Tuning a minibinder against a hemin receptor

The target was a hemin receptor from Kordiimonadales, possibly a single domain of the full protein: MTPDDVAKLQYSFGQMVPKKDEIAKVFYERLFEVAPAVRPLFKGSIEEQGQKLVMALRQIVLSLKQPNELTTFLKGLGERHVGYGAVAAHYDVVGGVLLWTFENVMGNDFTPELKELWGGAYGVISAAMQEAAASLEPAE

The starting design was a 65-residue minibinder: SEEIARLSREIAERHDRQAREMREIFEALGGSGPEAEFDLRLARLPQFLFDALSEYAKVMERRNQ

Structure prediction before any mutation:
Amino acid sequence: MTPDDVAKLQYSFGQMVPKKDEIAKVFYERLFEVAPAVRPLFKGSIEEQGQKLVMALRQIVLSLKQPNELTTFLKGLGERHVGYGAVAAHYDVVGGVLLWTFENVMGNDFTPELKELWGGAYGVISAAMQEAAASLEPAE
Amino acid sequence: SEEIARLSREIAERHDRQAREMREIFEALGGSGPEAEFDLRLARLPQFLFDALSEYAKVMERRNQ
């Protein structure tokens, strides 16, 4: 990822900050729309979940220039959680809902280029989690 | 680092407890079979991932003080 790509993502996140509560609300509304059966499985406050989403986005942006410590942390988590069985399809649903949310809330500020950049940044996170799970369950 | 390793363990333990509670709800709602298991894991993933990244962010902020 180039320094210019990082700067674009940082600027994009800056535009999202004033709309953070709407982004969080729309993310979970969309998730429940595409997967209605998950709604009763959320016990925590959606507002609290939304704050964690916003903090997560900020940390992804902050880590783009030097992702090694973050990806090491995520790999450690993935190794400890392999039993939950989250696979590529789960990560794809979450990523798709996230990008849809950005398109829906940000409108013209969320360009096709930003969709590719944010998708790539999420992809690094997703790959780190999935790579660790795969390393603990070698093929027979 | 030791701090990151401890954080990873604490997050994992918290989410193991939450996963057991969520499975109880899932079973009480009649959940079974691969389609319902997909939904259960889909419900877990954003809660786990965003919590973990949020907690990591707090550690990084303290280091940058």
């Amino acid at each position: 990822m180039t320094p210019d790509d990082v700067a674009k993502l940082q600027y994009s996140f800056g535009q999202m900050v004033p709309k953070k509560d709407e982004i969080a609300k729309v993310f979970y509304e969309r998730l429940f729309e595409v997967a209605p059966a998950v709604r009763p499985l959320f016990k925590g406050s959606i507002e609290e979940q939304g704050q964690k989403l916003v903090m997560a986005l900020r940390q992804i942006v902050l880590s783009l220039k030097q992702p090694n410590e973050l990806t090491t942390f995520l790999k450690g988590l993935g190794e400890r959680h392999v039993g939950y069985g989250a696979v590529a399809a789960h990560y794809d649903v979450v990523g798709g809902v996230l990008l849809w949310t950005f398109e829906n809330v940000m409108g013209n500020d969320f360009t096709p280029e930003l969709k590719e950049l944010w998708g790539g940044a999420y992809g690094v996170i997703s790959a780190a989690m999935q790579e660790a799970a795969a390393s603990l369950e070698p093929a027979e | 680092s030791e701090e990151i390793a401890r954080l990873s363990r604490e997050i994992a333990e918290r989410h193991d407890r939450q996963a057991r509670e969520m499975r109880e709800i899932f079973e009480a709602l009649g959940g079974s079979g691969p389609e319902a298991e997909f939904d259960l894991r889909l419900a877990r993933l954003p809660q786990f991932l965003f919590d973990a990244l949020s907690e990591y962010a707090k550690v990084m902020e303290r280091r940058n003080q």

The site was a largely helical surface, mixing hydrophobic target residues such as Leu31, Phe42, Phe73 and Met129 with polar ones such as Lys52, Arg80, His81 and His90. The binder's second helix ran across it and made most of the contacts, while its first helix lay against the target's Phe73, Arg80, Tyr84 and Leu41. All structures and binding outcomes here were computed, not measured. Each trial made its substitutions in the best design so far and was compared with that design.

Trial 1. With the binder's Gln47 changed to Arg, the predicted grip on the target loosened. Both side chains lay against the target's Phe42 and Gln49, so the contacts did not explain the loss. Arginine brought a positive charge but found no salt bridge, and the substitution was dropped.

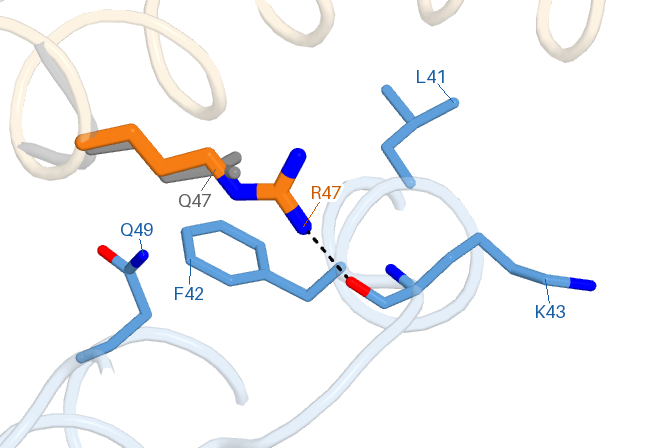
Gln47 to Arg near the target's Leu41, Phe42, Lys43 and Gln49, with the old side chain gray, the new one orange and target residues blue. Each close-up shows one of several predicted models, with close polar atoms joined by dashes; the discussion ignores those that don't recur across predictions.

Trial 2. In the Phe38 to Tyr variant, the binder's modelled hold was about the same. This second-helix residue kept its backbone hydrogen bond and side-chain contact with the target's His90, but lost touch with Ala89. The binder's Leu53 also left the target's Leu70. The added hydroxyl seemed to offer little, and Phe38 stayed.

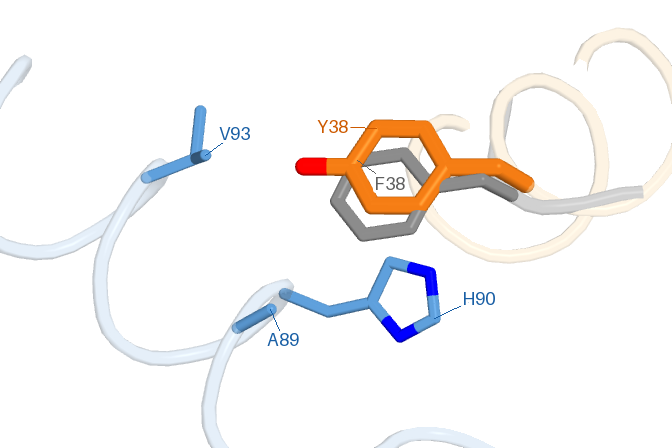
Phe38 to Tyr, with the target's Ala89, His90 and Val93.

Trial 3. For the variant combining Phe38 to Trp and Met60 to Gln, the predicted strength of binding persisted. Tryptophan reproduced phenylalanine's contacts with the target's Ala89 and His90, suggesting room for different aromatic rings. Late in the second helix, Gln60 formed a hydrogen bond to the target's Glu69, which methionine had only grazed, while the binder's Leu42 lost the target's Leu31. The separate effects were unresolved, and neither substitution was kept.

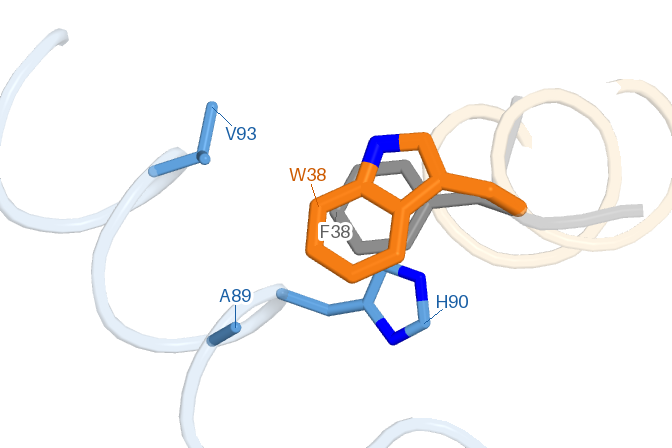
Phe38 to Trp, with the target's Ala89, His90 and Val93.

Trial 4. Asp51 to Ile together with Leu53 to Phe amounted to a predicted downgrade to binding. Ile51 still touched the target's Lys52 but could not form aspartate's salt bridge. Phe53 kept leucine's contacts with the target's Ala56, Ile60 and Leu70 and added Gln59, Phe73, Leu74 and Ile125, while the binder's Leu49 lost Ile125. Crowding or the missing charge pair could have been responsible, and both substitutions were discarded.

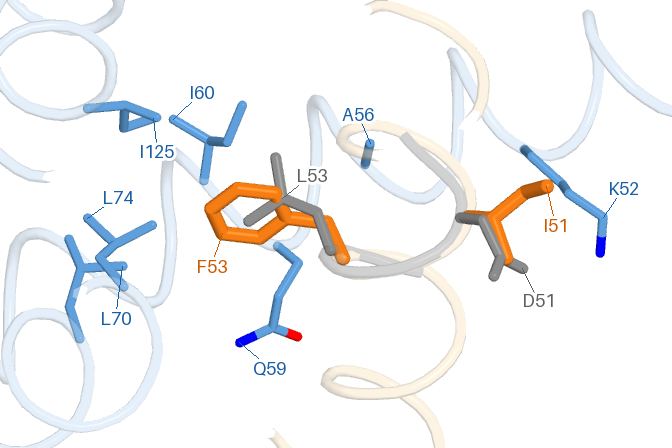
Leu53 to Phe and Asp51 to Ile, with the target's Lys52, Ala56, Gln59, Ile60, Leu70, Leu74 and Ile125.

Trial 5. The computed grip of the Leu45 to Gln variant loosened dramatically. Leucine had nestled against the target's His90, Tyr91 and Val94. With glutamine, the binder could not be placed reliably, so its new contacts were unknown. A polar amide was probably a poor match for this ring-lined, largely hydrophobic spot, and Leu45 stayed.

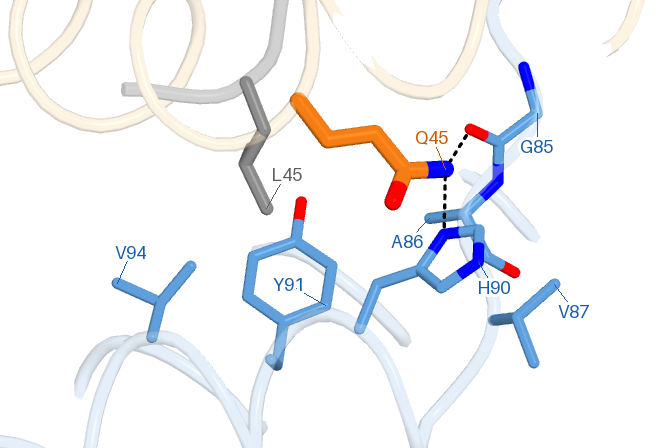
Leu45 to Gln, with the target's Gly85, Ala86, Val87, His90, Tyr91 and Val94.

Trial 6. In the Ala57 to Met variant, the predicted hold was essentially unchanged. Alanine had touched the target's Gln59, and methionine also reached Met55 and Arg58. Elsewhere, the binder's Phe48 met the target's Tyr84. This part of the second helix apparently had space for a long side chain without rewarding it, so alanine remained.

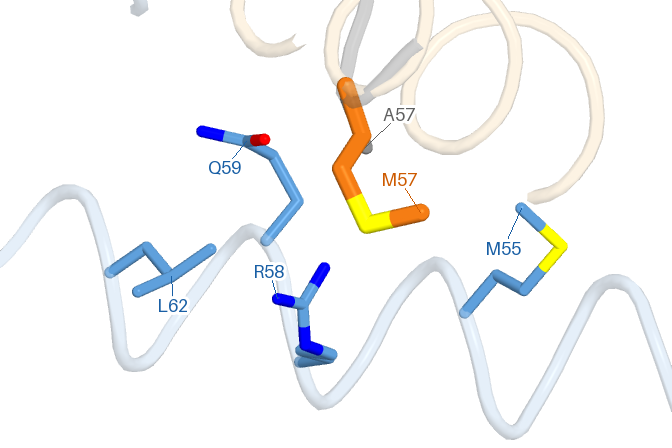
Ala57 to Met, with the target's Met55, Arg58, Gln59 and Leu62.

Trial 7. When the binder's Ala52 became Gln, the modelled strength of binding shrank. Alanine had rested on the target's Phe73, whereas glutamine extended among Leu74, Leu77 and Met129. The binder's Leu42 also lost the target's Val38. Either the size or the polarity of glutamine could have been awkward in those greasy surroundings, and it was not kept.

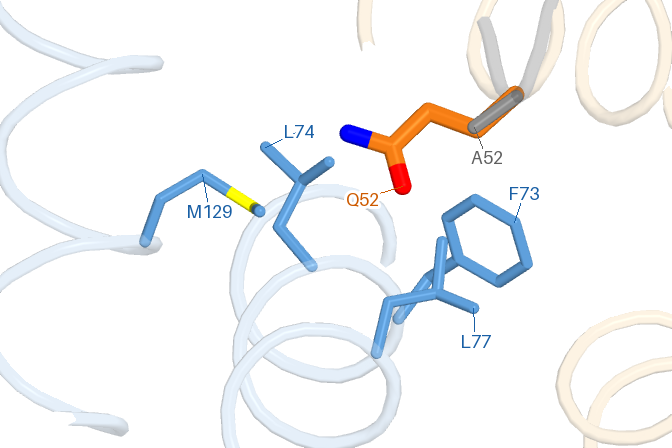
Ala52 to Gln, with the target's Phe73, Leu74, Leu77 and Met129.

Trial 8. Think of the binder's Leu53 to Ile as a predicted upgrade to binding. The side chain stayed against the target's Ala56 and Ile60 and exchanged Leu70 for Gln59, while the binder's Leu45 and Phe48 both gained the target's Tyr84. Since the two side chains are equal in size and similarly hydrophobic, the benefit may have come from a subtle reseating of the helix. This became the best design so far.

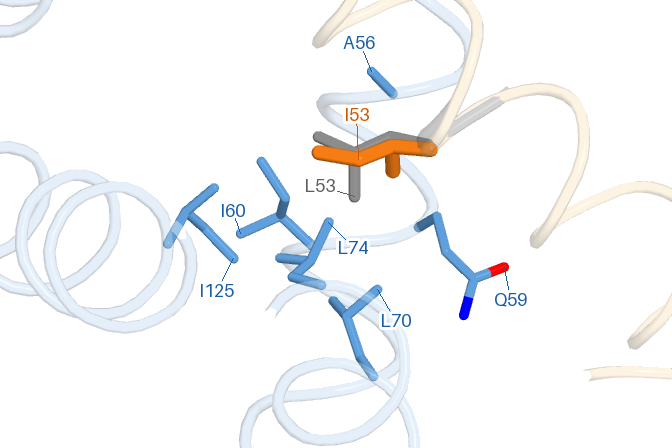
Leu53 to Ile, with the target's Ala56, Gln59, Ile60, Leu70, Leu74 and Ile125.

Trial 9. The predicted grip of the Asp51 to Tyr variant neither tightened nor loosened appreciably. Tyrosine leaned on the target's Lys52 without the salt bridge. The binder's Gln47 gained a hydrogen bond to the backbone of the target's Leu41, while its Leu42 lost the target's His90 and its Phe48 lost Tyr84. The charge pair thus looked replaceable, at least by tyrosine, but Asp51 stayed.

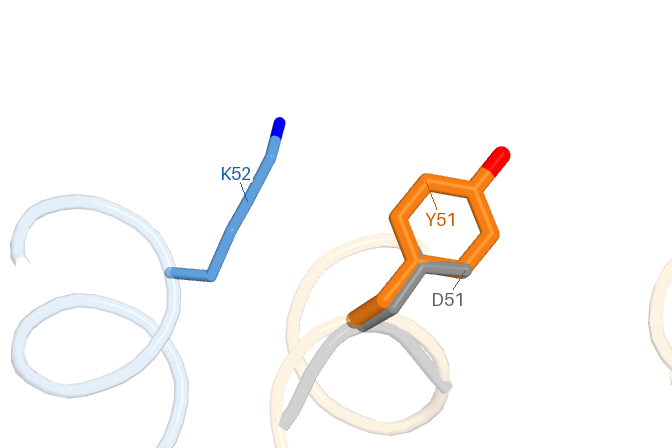
Asp51 to Tyr, with the target's Lys52.

Trial 10. With Phe38 to Ile and Ala52 to Leu, the binder's computed hold was far weaker. Ile38 only brushed the target's His90, giving up the backbone hydrogen bond and the Ala89 contact. Leu52 pressed into the target's Phe73, Leu74, Leu77 and Met129, where alanine had sat lightly. Nearby, the binder's Phe48 lost the target's Leu77 and its Ala43 lost Phe42. Both the missing ring and the added bulk were plausible causes, and the pair was rejected.

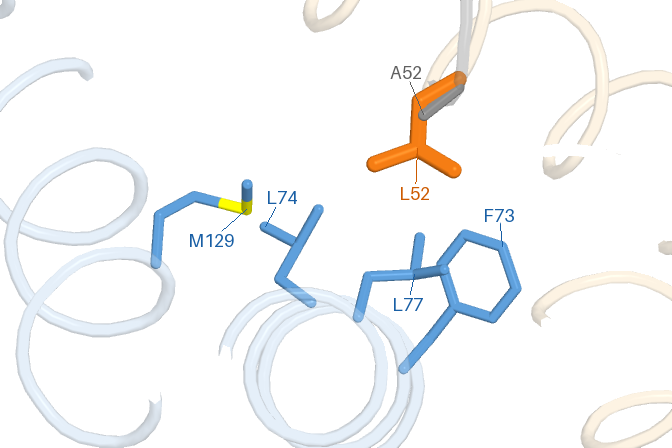
Ala52 to Leu, with the target's Phe73, Leu74, Leu77 and Met129.

Trial 11. For the Phe48 to Asp variant, the predicted strength of binding grew. Phenylalanine had spread from the middle of the second helix over the target's Leu77, His81, Tyr84 and Met129. Aspartate kept only His81, but formed a hydrogen bond to it. The binder's Pro46 also met the target's Val94, and its Leu45 left Tyr84. Giving the histidine a polar partner apparently mattered more than broad hydrophobic coverage. Asp48 joined Ile53 in the best design so far.

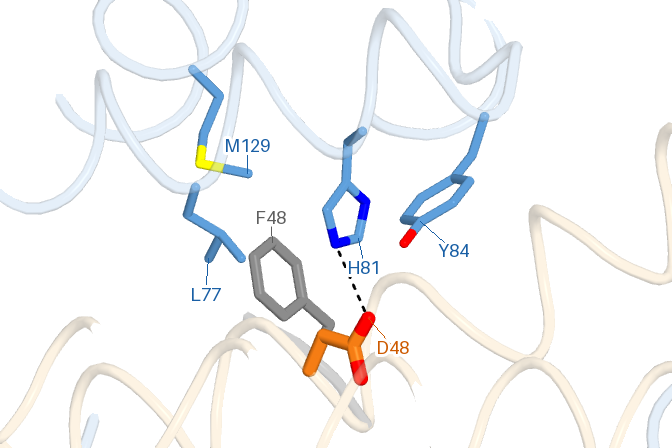
Phe48 to Asp, with the target's Leu77, His81, Tyr84 and Met129.

Trial 12. On its own, Ala52 to Leu was a modelled downgrade to binding. Like glutamine, leucine traded the target's Phe73 for Leu74, Leu77 and Met129. The first helix seemed to shift too, as the binder's Ile11 lost Phe73 and its Ala12 and His15 met the target's His81. With polar and hydrophobic replacements both faring worse, size was the likelier problem, and Ala52 stayed.

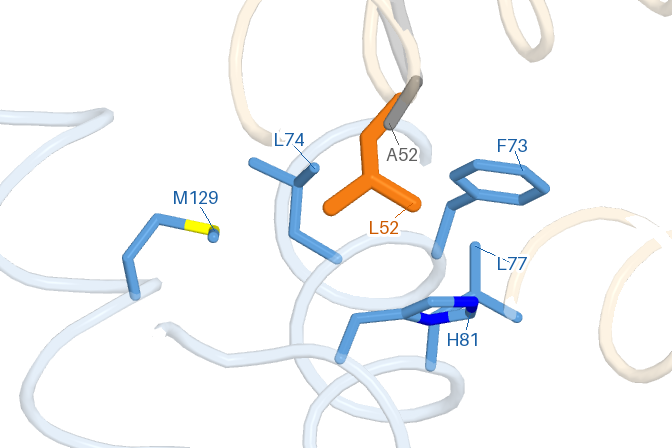
Ala52 to Leu, with the target's Phe73, Leu74, Leu77, His81 and Met129.

Trial 13. The expected grip of the Leu49 to Ile variant loosened. Leucine had reached the target's Ile125 and Met129, but isoleucine touched Tyr91 instead. The binder's Pro46 gained the target's Phe27, and its Asp51 lay less closely against Lys52. Branching nearer the backbone probably kept isoleucine from filling leucine's hydrophobic niche, so a swap that had helped at position 53 was discarded here.

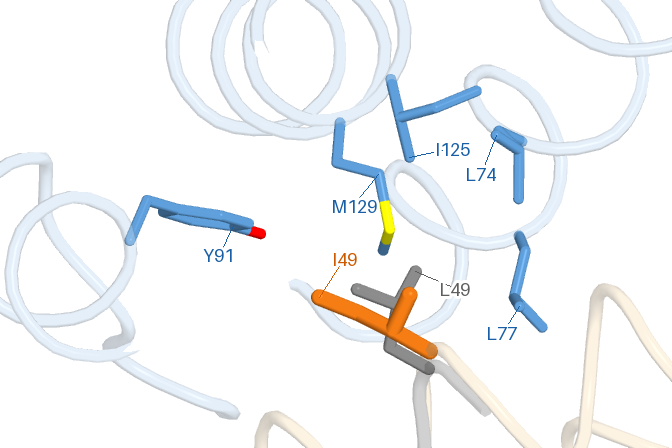
Leu49 to Ile, with the target's Leu74, Leu77, Tyr91, Ile125 and Met129.

Trial 14. In the variant with Ser8 to Asp and Pro46 to Val, the predicted hold was stronger. On the first helix, serine had skimmed the target's Phe73, whereas aspartate formed a salt bridge with Arg80. On the second, proline had touched the target's Val94, whereas valine settled against Tyr28, Leu31 and Phe42. Neighboring contacts shifted, with the binder's Phe38 gaining the target's Val93 and its Leu45 losing Val94. Both new side chains suited their surroundings, but neither could be credited alone. Both entered the best design so far.

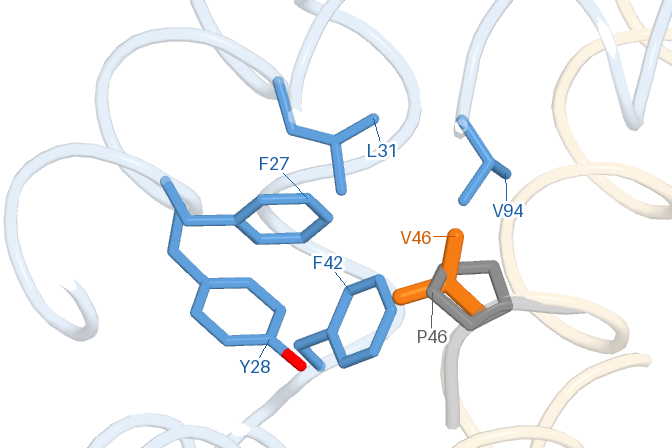
Pro46 to Val, with the target's Phe27, Tyr28, Leu31, Phe42 and Val94.

Trial 15. For the Ile11 to Lys variant, the computed strength of binding shrank sharply. Isoleucine had seated the first helix on the target's Phe73, while lysine made only glancing contact with Arg80. Replacing a hydrophobic contact with a positive charge near another positive charge likely did the damage. New hydrogen bonds elsewhere, including one from the binder's Ser1 to the target's Glu69, did not compensate, and Ile11 stayed.

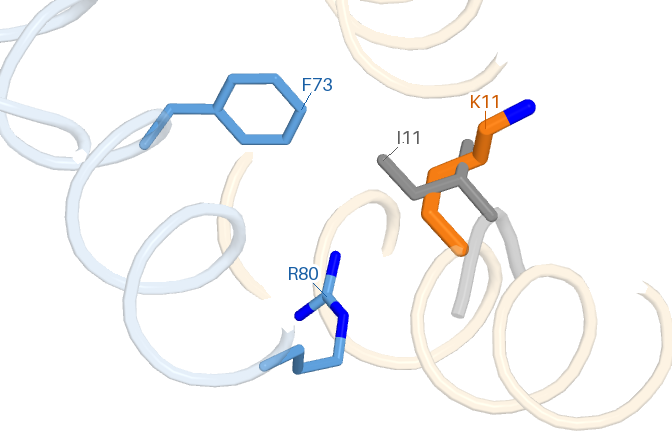
Ile11 to Lys, with the target's Phe73 and Arg80.

Trial 16. Ile53 to Met was, by prediction, a roughly neutral edit for binding. Methionine kept the target's Ala56, Gln59 and Leu74 and exchanged Ile60 for Leu70, while the binder's Phe50, Asp51 and Ala57 each gave up some contact. An unbranched chain serving about as well suggested that isoleucine's earlier advantage was not simply its branching. Ile53 was retained.

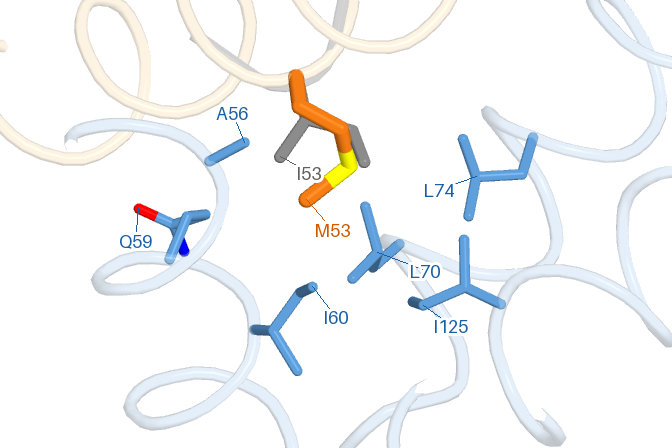
Ile53 to Met, with the target's Ala56, Gln59, Ile60, Leu70, Leu74 and Ile125.

Trial 17. With Leu40 to Ile and Ala57 to Pro, the modelled grip loosened greatly. Ile40 touched the target's Leu41 just as leucine had. Pro57 kept the target's Gln59 but lost Met55, and the binder's Ile53, Tyr56 and Lys58 also lost contacts with those residues. Proline cannot donate a backbone hydrogen bond and may have distorted the helix, though it was not tested alone. Neither substitution was kept.

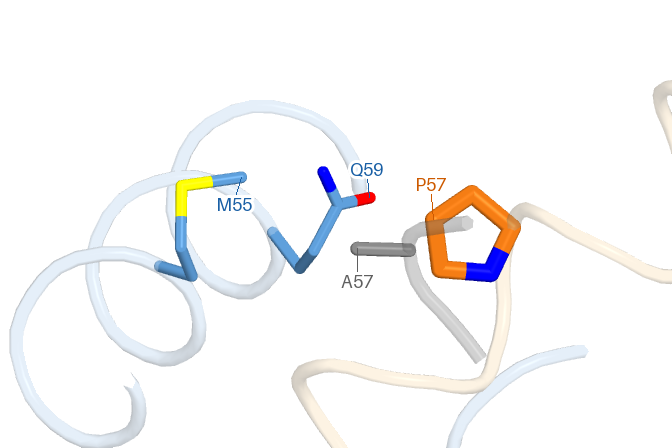
Ala57 to Pro, with the target's Met55 and Gln59.

Trial 18. In the His15 to Leu variant, the binder's predicted hold was weaker. Histidine, on the first helix, had only skirted the target's Leu77, and leucine was similarly peripheral to Leu77, Arg80 and Tyr84. The binder's Ala52 even gained a contact with Leu77. These small changes did not account for the loss, and His15 stayed.

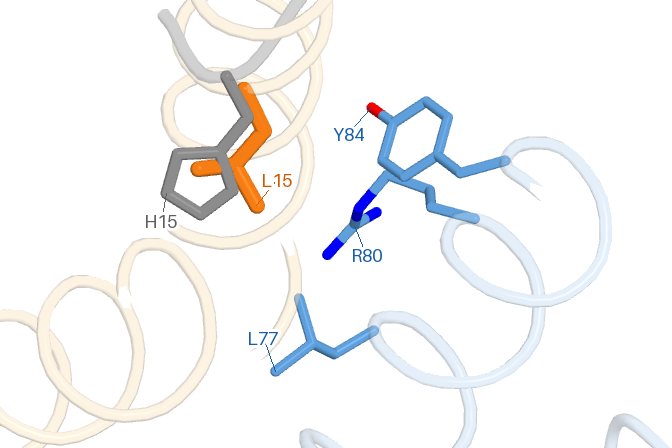
His15 to Leu, with the target's Leu77, Arg80 and Tyr84.

The overall best design came from trial 14 and carried Ser8 to Asp, Pro46 to Val, Phe48 to Asp and Leu53 to Ile. It was predicted to bind far better than the start, with a confidently modelled interface.

Its sequence was: SEEIARLDREIAERHDRQAREMREIFEALGGSGPEAEFDLRLARLVQDLFDAISEYAKVMERRNQ

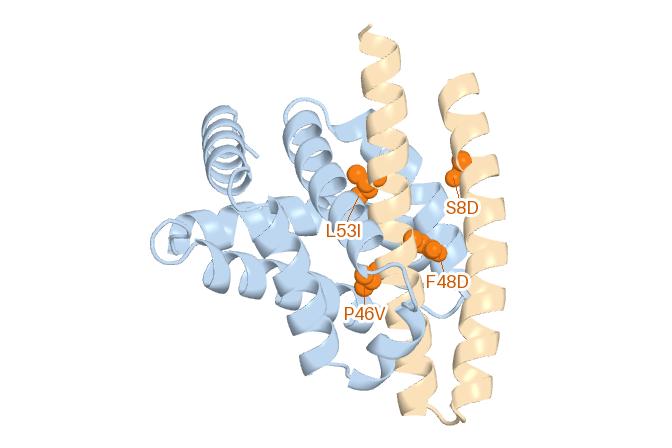
The whole final complex, with the target pale blue, the binder pale orange and the side chains that differ from the start as orange spheres.

For this target, the predictions favored a hydrophobic second helix with carefully matched side-chain sizes. That meant leucine at binder position 45 by the target's His90 and Tyr91, leucine at 49 by Met129, and isoleucine or methionine at 53 by Ala56 and Leu74. Position 52 did best as a small alanine beside the target's Phe73, which also called for a hydrophobic partner at position 11 on the first helix. Aromatic rings at position 38 preserved the contact with the target's His90. The binder's Leu42, Ala43, Phe50 and Tyr56 also carried the interface, although they were never varied.

The predictions also favored specific polar partners, most clearly aspartate at binder position 48 for the target's His81. Aspartate at 8, facing the target's Arg80, and valine at 46, against Tyr28, Leu31 and Phe42, were favored as a pair. They argued against glutamine at 45, lysine at 11, bulk at 52, isoleucine at 49, arginine at 47 and leucine at 15, and, less certainly, against proline at 57 or isoleucine at 38. Larger side chains often touched more of the target without improving predicted binding, while well-matched shape and chemistry appeared to count for more.